The target was a helix-turn-helix domain-containing protein from Asticcacaulis.

Target sequence: MDVERLIGWNFRRLRMLQNLSQEEMALRLGSVDQAYISQLESGGRNPTGRTIYRLARVLGVNPGELFSLDGAPNDIVGDPDVVETSVSVHGKRKR

Starting nanobody, numbered sequentially along the chain: EVQLVESGGGVVQPGRSLRLSCAASGFSIRNALMHWVRQAPGKGLEWIGNILSDRNIKYNPSLKSLVTISRDDSTNTLYLQMNSLRAEDTAIYYCARAVFDATRNTVHLAYWGKGTLVTVSS

Predicted starting complex, target first:
């Protein structure tokens, strides 16, 4: 599971479904530019929980939608049997 | 497998109200942009509206006063409420799911139900 790419893929999916540009999303967030949105969508950012909440608000969705596995590419999700690795209680991110 | 099944159509008198249902399976409706579209006899497709979330619902401006789109995530069901029905609302009503193709950077209505017929009989 590549969590940063999953968040980026869902953000891009939800933005594109609404016919919204990256510049428009940056404007709605108010503290970032289009380059930030581009990096976020490519998985080049590791947003905090607070940032995830704000991203979801500007999309008009619940924060959980940014972690949806539904329709996500296999190279992001990985082998379903391997992604059942919740044994690490100290890590917040998995790559 | 993605499936969409519309129901609730039938013959109704003018001025009455009707609620259509679209039962979805094979995906979670809360993760999808869902559309209602209709086709009157001898006409092209007419977009009614879409829903992405309770806070993100859009309507065809010419139909906005007559229709309400909602969903029930617990039953995975999309709804179309229609009010003050007229003869021109006679049509086959479809629900459809939009899909984002990341490779082509495009959006299209990839999955459709078979539709449900509404006949407004004067």
């Amino acid at each position: 599971m590549d969590v940063e790419r999953l968040i980026g893929w869902n953000f891009r999916r939800l933005r594109m479904l609404q016919n919204l540009s990256q510049e428009e999303m940056a404007l709605r967030l108010g503290s970032v530019d289009q380059a930030y949105i581009s990096q976020l969508e490519s998985g080049g950012r590791n947003p905090t929980g607070r940032t995830i909440y704000r991203l979801a608000r500007v999309l008009g969705v619940n924060p959980g939608e940014l972690f949806s596995l539904d329709g996500a590419p296999n190279d992001i999700v990985g082998d379903p049997d391997v992604v059942e690795t919740s044994v690490s209680v100290h890590g917040k991110r998995k790559r | 497998e993605v499936q969409l099944v519309e129901s609730g159509g039938g013959v109704v008198q003018p001025g009455r109200s009707l609620r259509l249902s679209c039962a979805a399976s094979g995906f979670s409706i809360r993760n999808a942009l869902m559309h209602w579209v209709r086709q009157a006899p001898g006409k092209g497709l007419e977009w009614i509206g879409n829903i992405l979330s309770d806070r993100n619902i859009k309507y065809n401006p010419s139909l906005k006063s007559l229709v309400t789109i909602s969903r029930d995530d617990s039953t995975n069901t999309l709804y179309l409420q229609m009010n003050s029905l007229r003869a021109e609302d006679t049509a086959i009503y479809y629900c459809a799911r939009a899909v984002f193709d990341a490779t082509r950077n495009t959006v299209h209505l990839a999955y459709w139900g078979k539709g449900t017929l509404v006949t407004v009989s004067s």

All structures and binding outcomes described here were computed, not measured.

## Variant 1

The binder's CDR3 received R to Y at position 97 and A to E at position 98. The old residues grazed target D70 and L17, respectively. On a quick pass, the pair was predicted to hurt binding badly. No reliable pose emerged, but a charge beside hydrophobic L17 may have been costly.

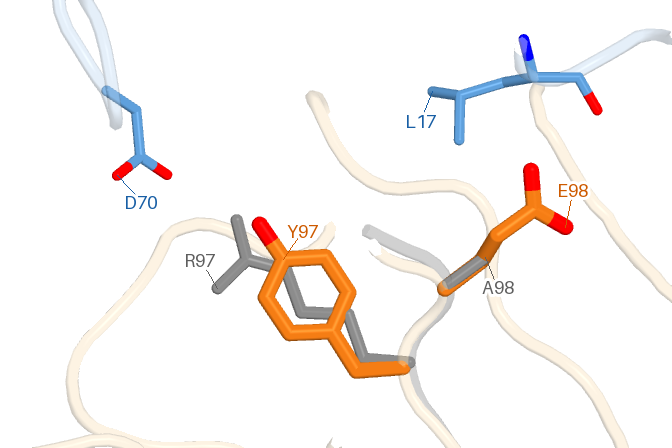
R97Y and A98E overlaid on the parent pose, with old side chains gray, new ones orange, and target L17 and D70 blue. Each close-up shows one of several predicted models, with close polar atoms joined by dashes; the text counts only contacts that most of the models share.

## Variant 2

This variant combined L to Y at position 33, R to S at position 55 and F to Y at position 100. L33 had touched target L17, R55 had hydrogen-bonded to the target's V61 backbone, and F100 had rested against target R12, R13, M16 and L17. The predicted effect was strongly detrimental. Without a trustworthy pose, the cause stayed open.

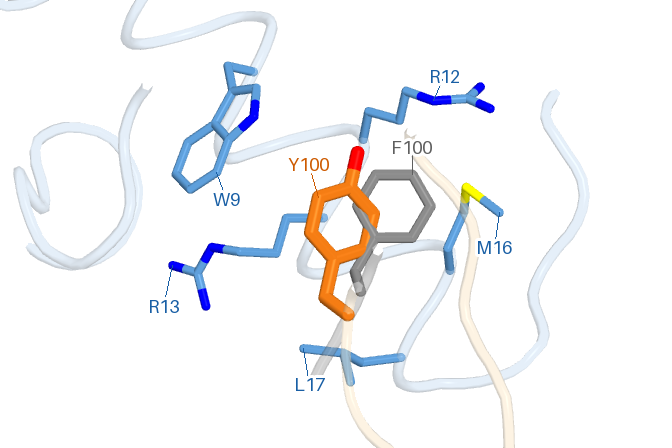
F100Y with target W9, R12, R13, M16 and L17.

## Variant 3

Next came F to Y at position 27 and N to F at position 56. F27 had no stable contact, while N56 hydrogen-bonded to target Q18 and the L59 backbone. With these made, recognition was expected to continue about unaltered, and the parent sequence was kept. F56 leaned on Q18, perhaps offsetting the lost bonds, while Y27 brushed target D70 and binder L52 lost contact with target V61.

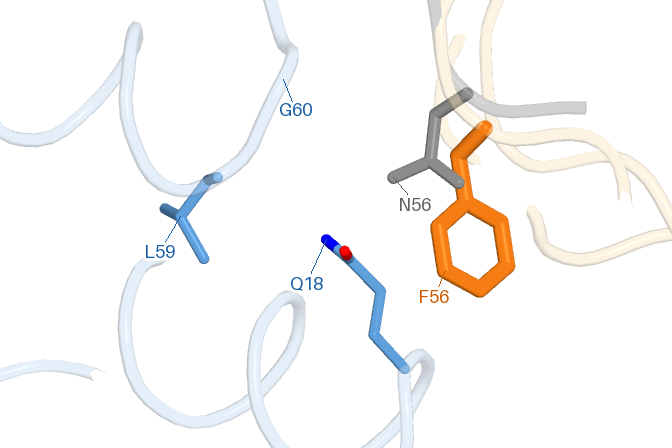
N56F with target Q18, L59 and G60.

## Variant 4

A to M at position 98 replaced a residue that grazed target L17, and F to Y at position 100 altered the ring lying against target R12, R13, M16 and L17. The target was predicted to find this variant a tighter partner, and it became the parent sequence. M98 pressed against L17, while Y100 kept the ring's contacts and added a hydrogen bond to R12. Either gain could have been responsible.

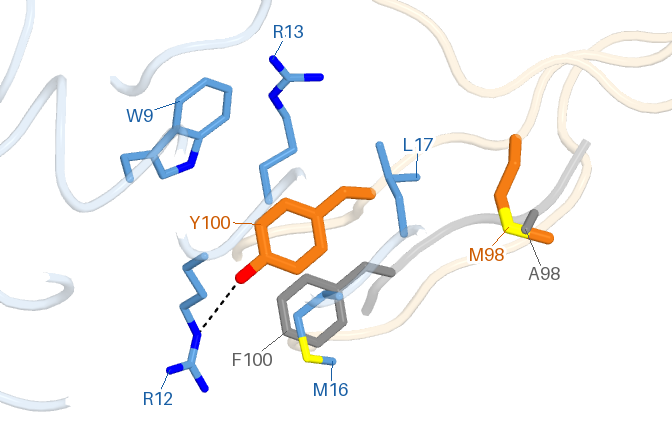
F100Y and A98M with target W9, R12, R13, M16 and L17.

## Variant 5

The substitutions were R to S at position 30, N to S at position 31 and N to D at position 105. R30 had formed a salt bridge with target E65, N31 hydrogen bonds with target R13 and S68, and N105 a hydrogen bond with target R12. Modelled binding was far worse than the parent's. The pose was uncertain, though losing the salt bridge was a plausible cause.

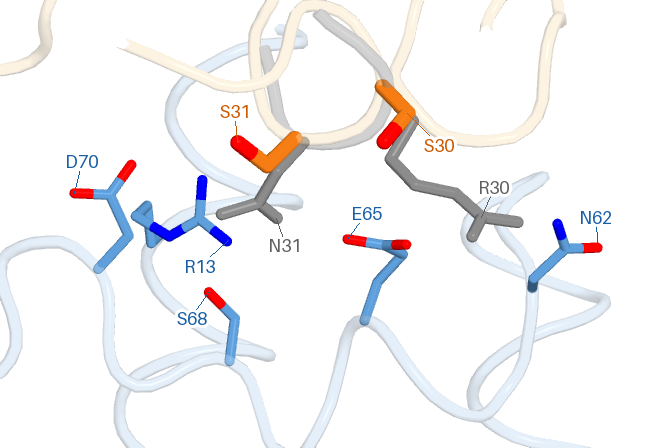
N31S and R30S overlaid on the parent pose, with target R13, E65 and S68.

## Variant 6

N to A at position 31 accompanied R to W at position 55. N31 had bonded to target R13 and S68, while R55 had no lasting contact in this parent. The pair yielded a tighter predicted binder and was carried forward. A31 kept only the backbone bond to R13, but W55 covered target G60, V61 and N62. A broad ring against this loop probably outweighed the lost bonds.

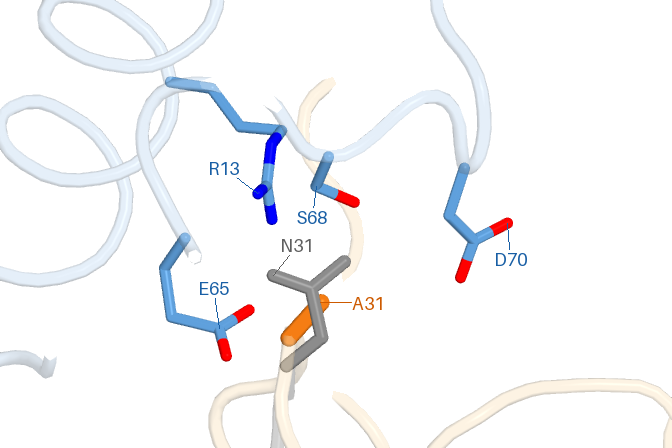
N31A with target R13, E65, S68 and D70.

## Variant 7

This variant carried F to I at position 27, L to V at position 52 and S to D at position 53. F27 had skimmed target D70, L52 had nestled against target L14, Q18 and V61, and S53 had hydrogen-bonded to the target's G60 backbone. At a glance, the set seemed to hurt predicted binding severely. No dependable pose resulted; valine may have been too short, or aspartate ill-suited to the backbone.

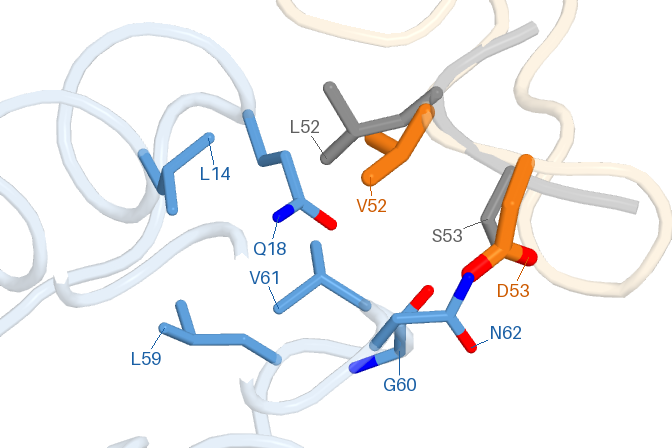
L52V and S53D with target L14, Q18, G60 and V61.

## Variant 8

F to H at position 27 and S to I at position 53 replaced the light touch on target D70 and the bond to target G60. The computed effect was very unfavorable. H27 still skimmed D70, I53 met target V61, and binder N56 switched its backbone partner from target L59 to G60. Isoleucine lacks a hydroxyl, so losing serine's bond was a likely cost.

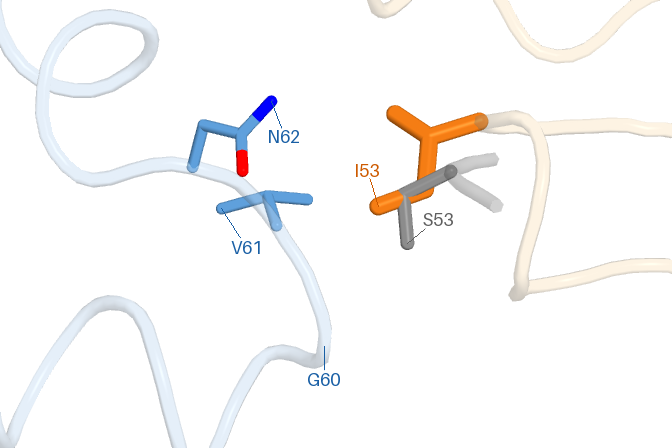
S53I with target G60, V61 and N62.

## Variant 9

S to Q at position 28 joined S to A at position 53 and Y to A at position 100. On the target, S28 had brushed D70, S53 had bonded to G60, and Y100 had spanned R12, R13, M16 and L17. With these made, recognition was expected to deteriorate sharply. Q28 still brushed D70, but A53 lost the bond and A100 lost R12, which binder A102 now touched. Binder N56 and V107 also shed contacts, suggesting wider loosening.

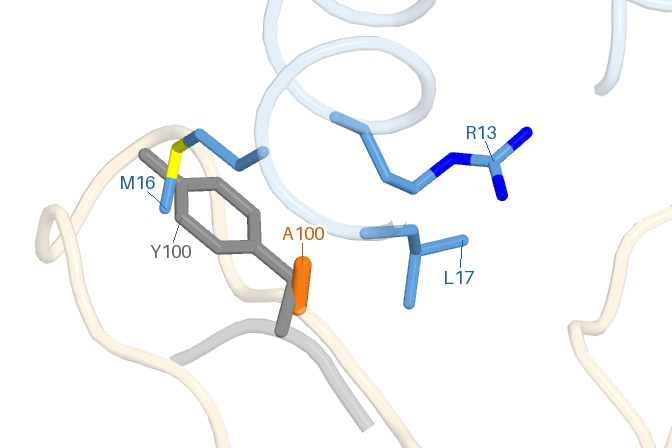
Y100A with target R13, M16 and L17, the parent overlaid on the variant's pose.

## Variant 10

A to S at position 32 changed a residue with no stable contact, and M to A at position 98 shortened one resting on target L17. The target was predicted to find this an essentially unchanged partner, so the parent sequence stayed. S32 made no lasting contact and A98 only grazed L17, suggesting that tyrosine had mattered more than methionine in variant 4.

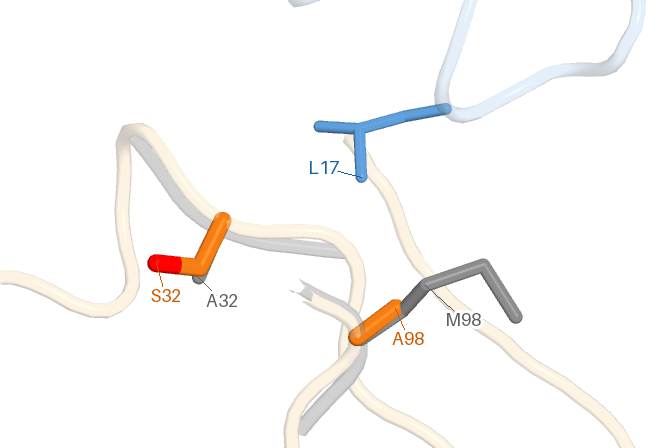
M98A and A32S with target L17.

## Variant 11

K to D at position 58 came with V to F at position 107. K58 had skimmed target Q18, and V107 had sat against target M16 and L17. Computed binding fell far below the parent's. No credible pose was found, but phenylalanine may have crowded a space that suited valine.

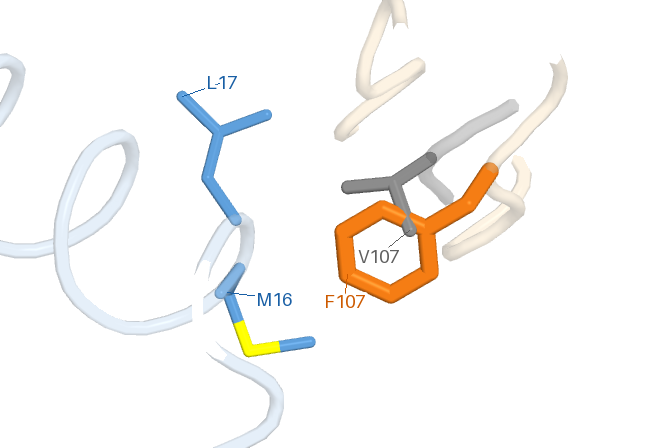
V107F with target M16 and L17.

## Variant 12

The substitutions were N to E at position 56 and V to G at position 99. N56 had bonded to target Q18 and L59 and touched G60, while V99 had grazed target L17. Together they yielded a much looser predicted binder with no reliable pose. Glutamate cannot donate hydrogen bonds as asparagine does, and glycine may have slackened CDR3.

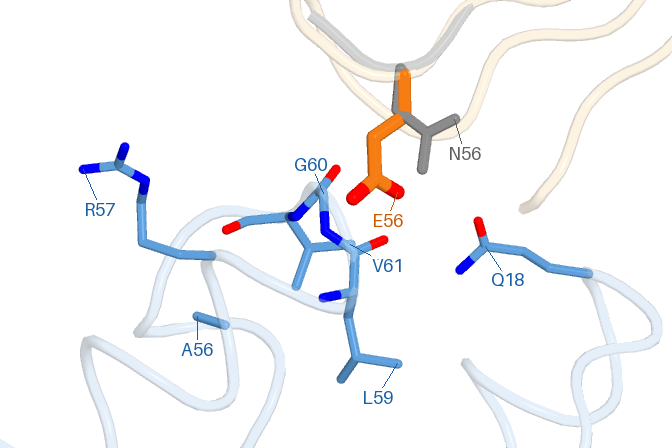
N56E overlaid on the parent pose, with target Q18, L59 and G60.

## Variant 13

K to S at position 58 altered a marginal contact with target Q18, and Y to G at position 100 removed the ring bonded to target R12. A quick computed read was that this hurt binding greatly. The pose was unresolved, with the missing ring the likelier cause.

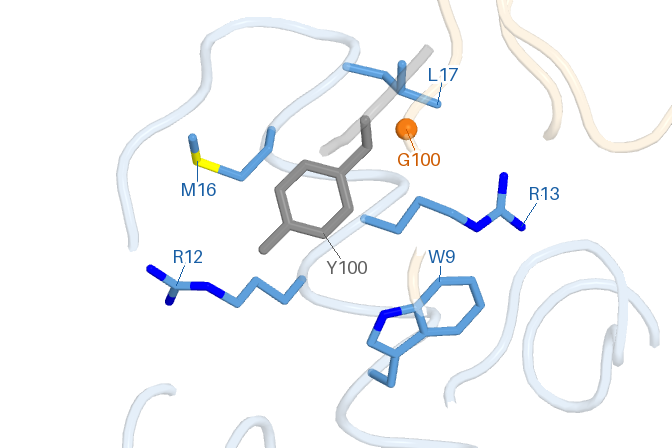
Y100G overlaid on the parent pose, with target R12, R13, M16 and L17.

## Variant 14

S to A at position 53 and Y to I at position 100 replaced residues bonded to target G60 and R12, respectively. The modelled effect was highly detrimental. No convincing pose remained, perhaps because neither new side chain could hydrogen-bond.

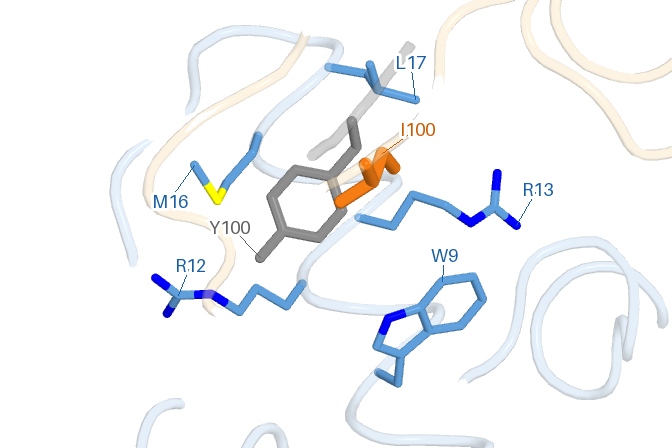
Y100I with target W9, R12, R13, M16 and L17.

## Variant 15

This variant combined W to I at position 55, M to A at position 98 and N to D at position 105. W55 had covered target G60 through N62, M98 had touched target L17, and N105 had bonded to target R12. Recognition was predicted to continue much as before, and the parent sequence was retained. I55 reached only G60 and A98 grazed L17, but D105 formed a salt bridge with R12 that may have compensated.

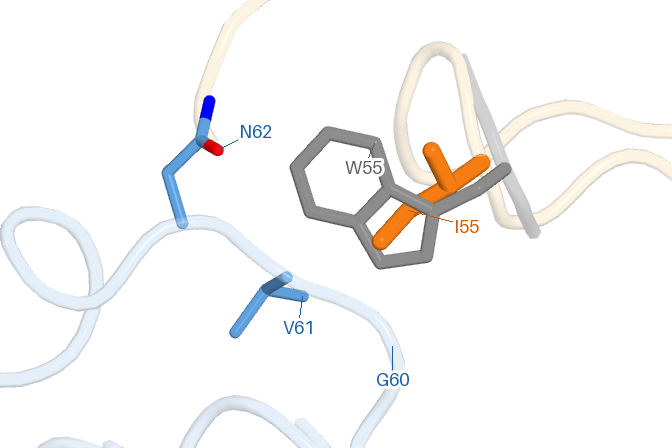
W55I with target G60, V61 and N62.

## Variant 16

A to D at position 31 joined N to M at position 56 and A to L at position 102. On the target, A31's backbone had bonded to R13, N56 had bonded to Q18 and L59, and A102 had brushed W9. The target was expected to find this a far looser partner. No firm pose explained why, though losing N56 echoed variant 12.

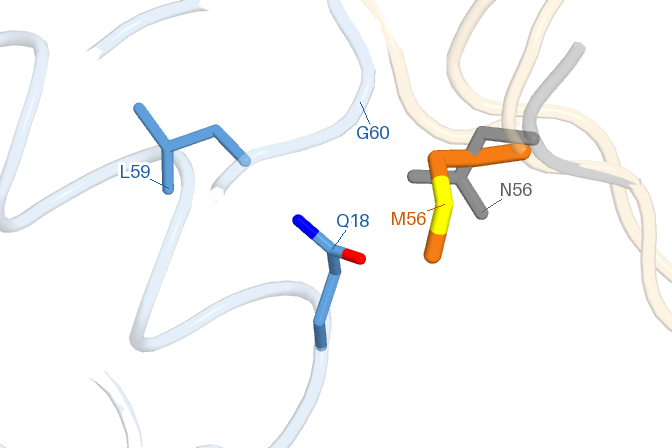
N56M overlaid on the parent pose, with target Q18, L59 and G60.

## Variant 17

The substitutions were A to S at position 31, M to A at position 98 and T to R at position 103. A31's backbone had bonded to target R13, M98 had rested on target L17, and T103 had no stable contact. Predicted binding was better than the parent's, and this became the parent sequence. S31 kept the backbone bond and added hydrogen bonds to target E65 and S68. A98 only grazed L17 and R103 made no lasting contact, so serine was the likeliest contributor, though it was not tested alone.

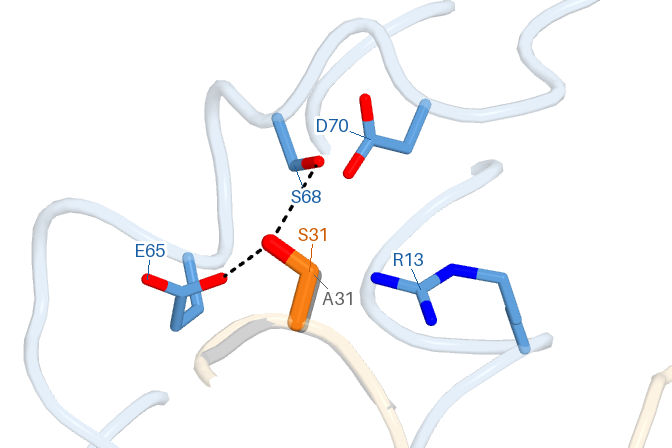
A31S with target R13, E65, S68 and D70.

## Variant 18

R to N at position 30 came with Y to D at position 100. R30 had leaned on target E65, and Y100 on target R12, R13, M16 and L17. The pair yielded a far looser modelled binder, with no trustworthy pose. Aspartate probably could not replace a ring beside hydrophobic M16 and L17, and losing R30 may have added to the cost.

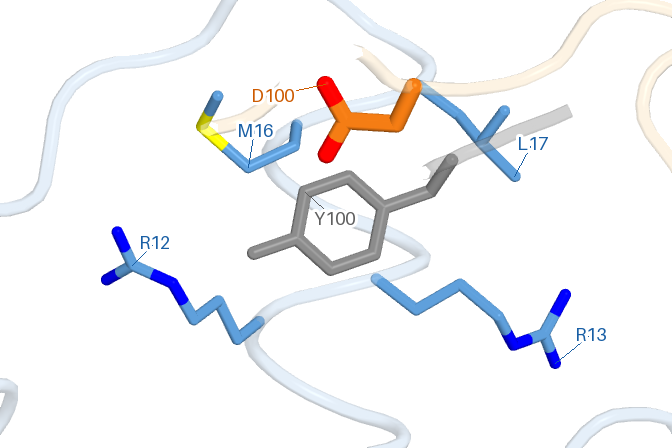
Y100D overlaid on the parent pose, with target R12, R13, M16 and L17.

## What the predictions favored

Variant 17 was the best overall, with a confidently modelled interface and far better predicted binding than the start. It carried N to S at position 31, R to W at position 55, F to Y at position 100 and T to R at position 103.

Final sequence: EVQLVESGGGVVQPGRSLRLSCAASGFSIRSALMHWVRQAPGKGLEWIGNILSDWNIKYNPSLKSLVTISRDDSTNTLYLQMNSLRAEDTAIYYCARAVYDARRNTVHLAYWGKGTLVTVSS

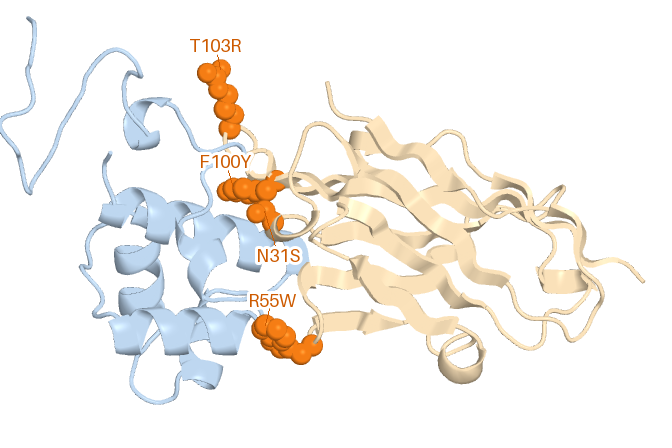
The final complex, with the target pale blue, the binder pale orange and side chains that differ from the start as orange spheres.

Against the target's helical R12, R13, M16 and L17, the predictions favored a tyrosine at binder position 100, offering both a ring and a hydrogen bond. Around it they favored the aliphatic L33 and V107, with asparagine or possibly aspartate at position 105 facing target R12.

Around target L59 to N62 and nearby L14 and Q18, they favored hydrophobic bulk at binder L52 and W55, with the small polar S53 and N56 bonding to the target's backbone. Near target E65 and S68, they favored a long, positive arginine at binder position 30 and a small hydrogen-bonding serine at position 31.

The predictions disfavored variants that removed the ring at binder position 100, replaced S53 or R30, put aromatics at 33 or 107, or put acids at 31, 56, 58 or 98. Because substitutions always came in groups, each of these preferences remained an inference.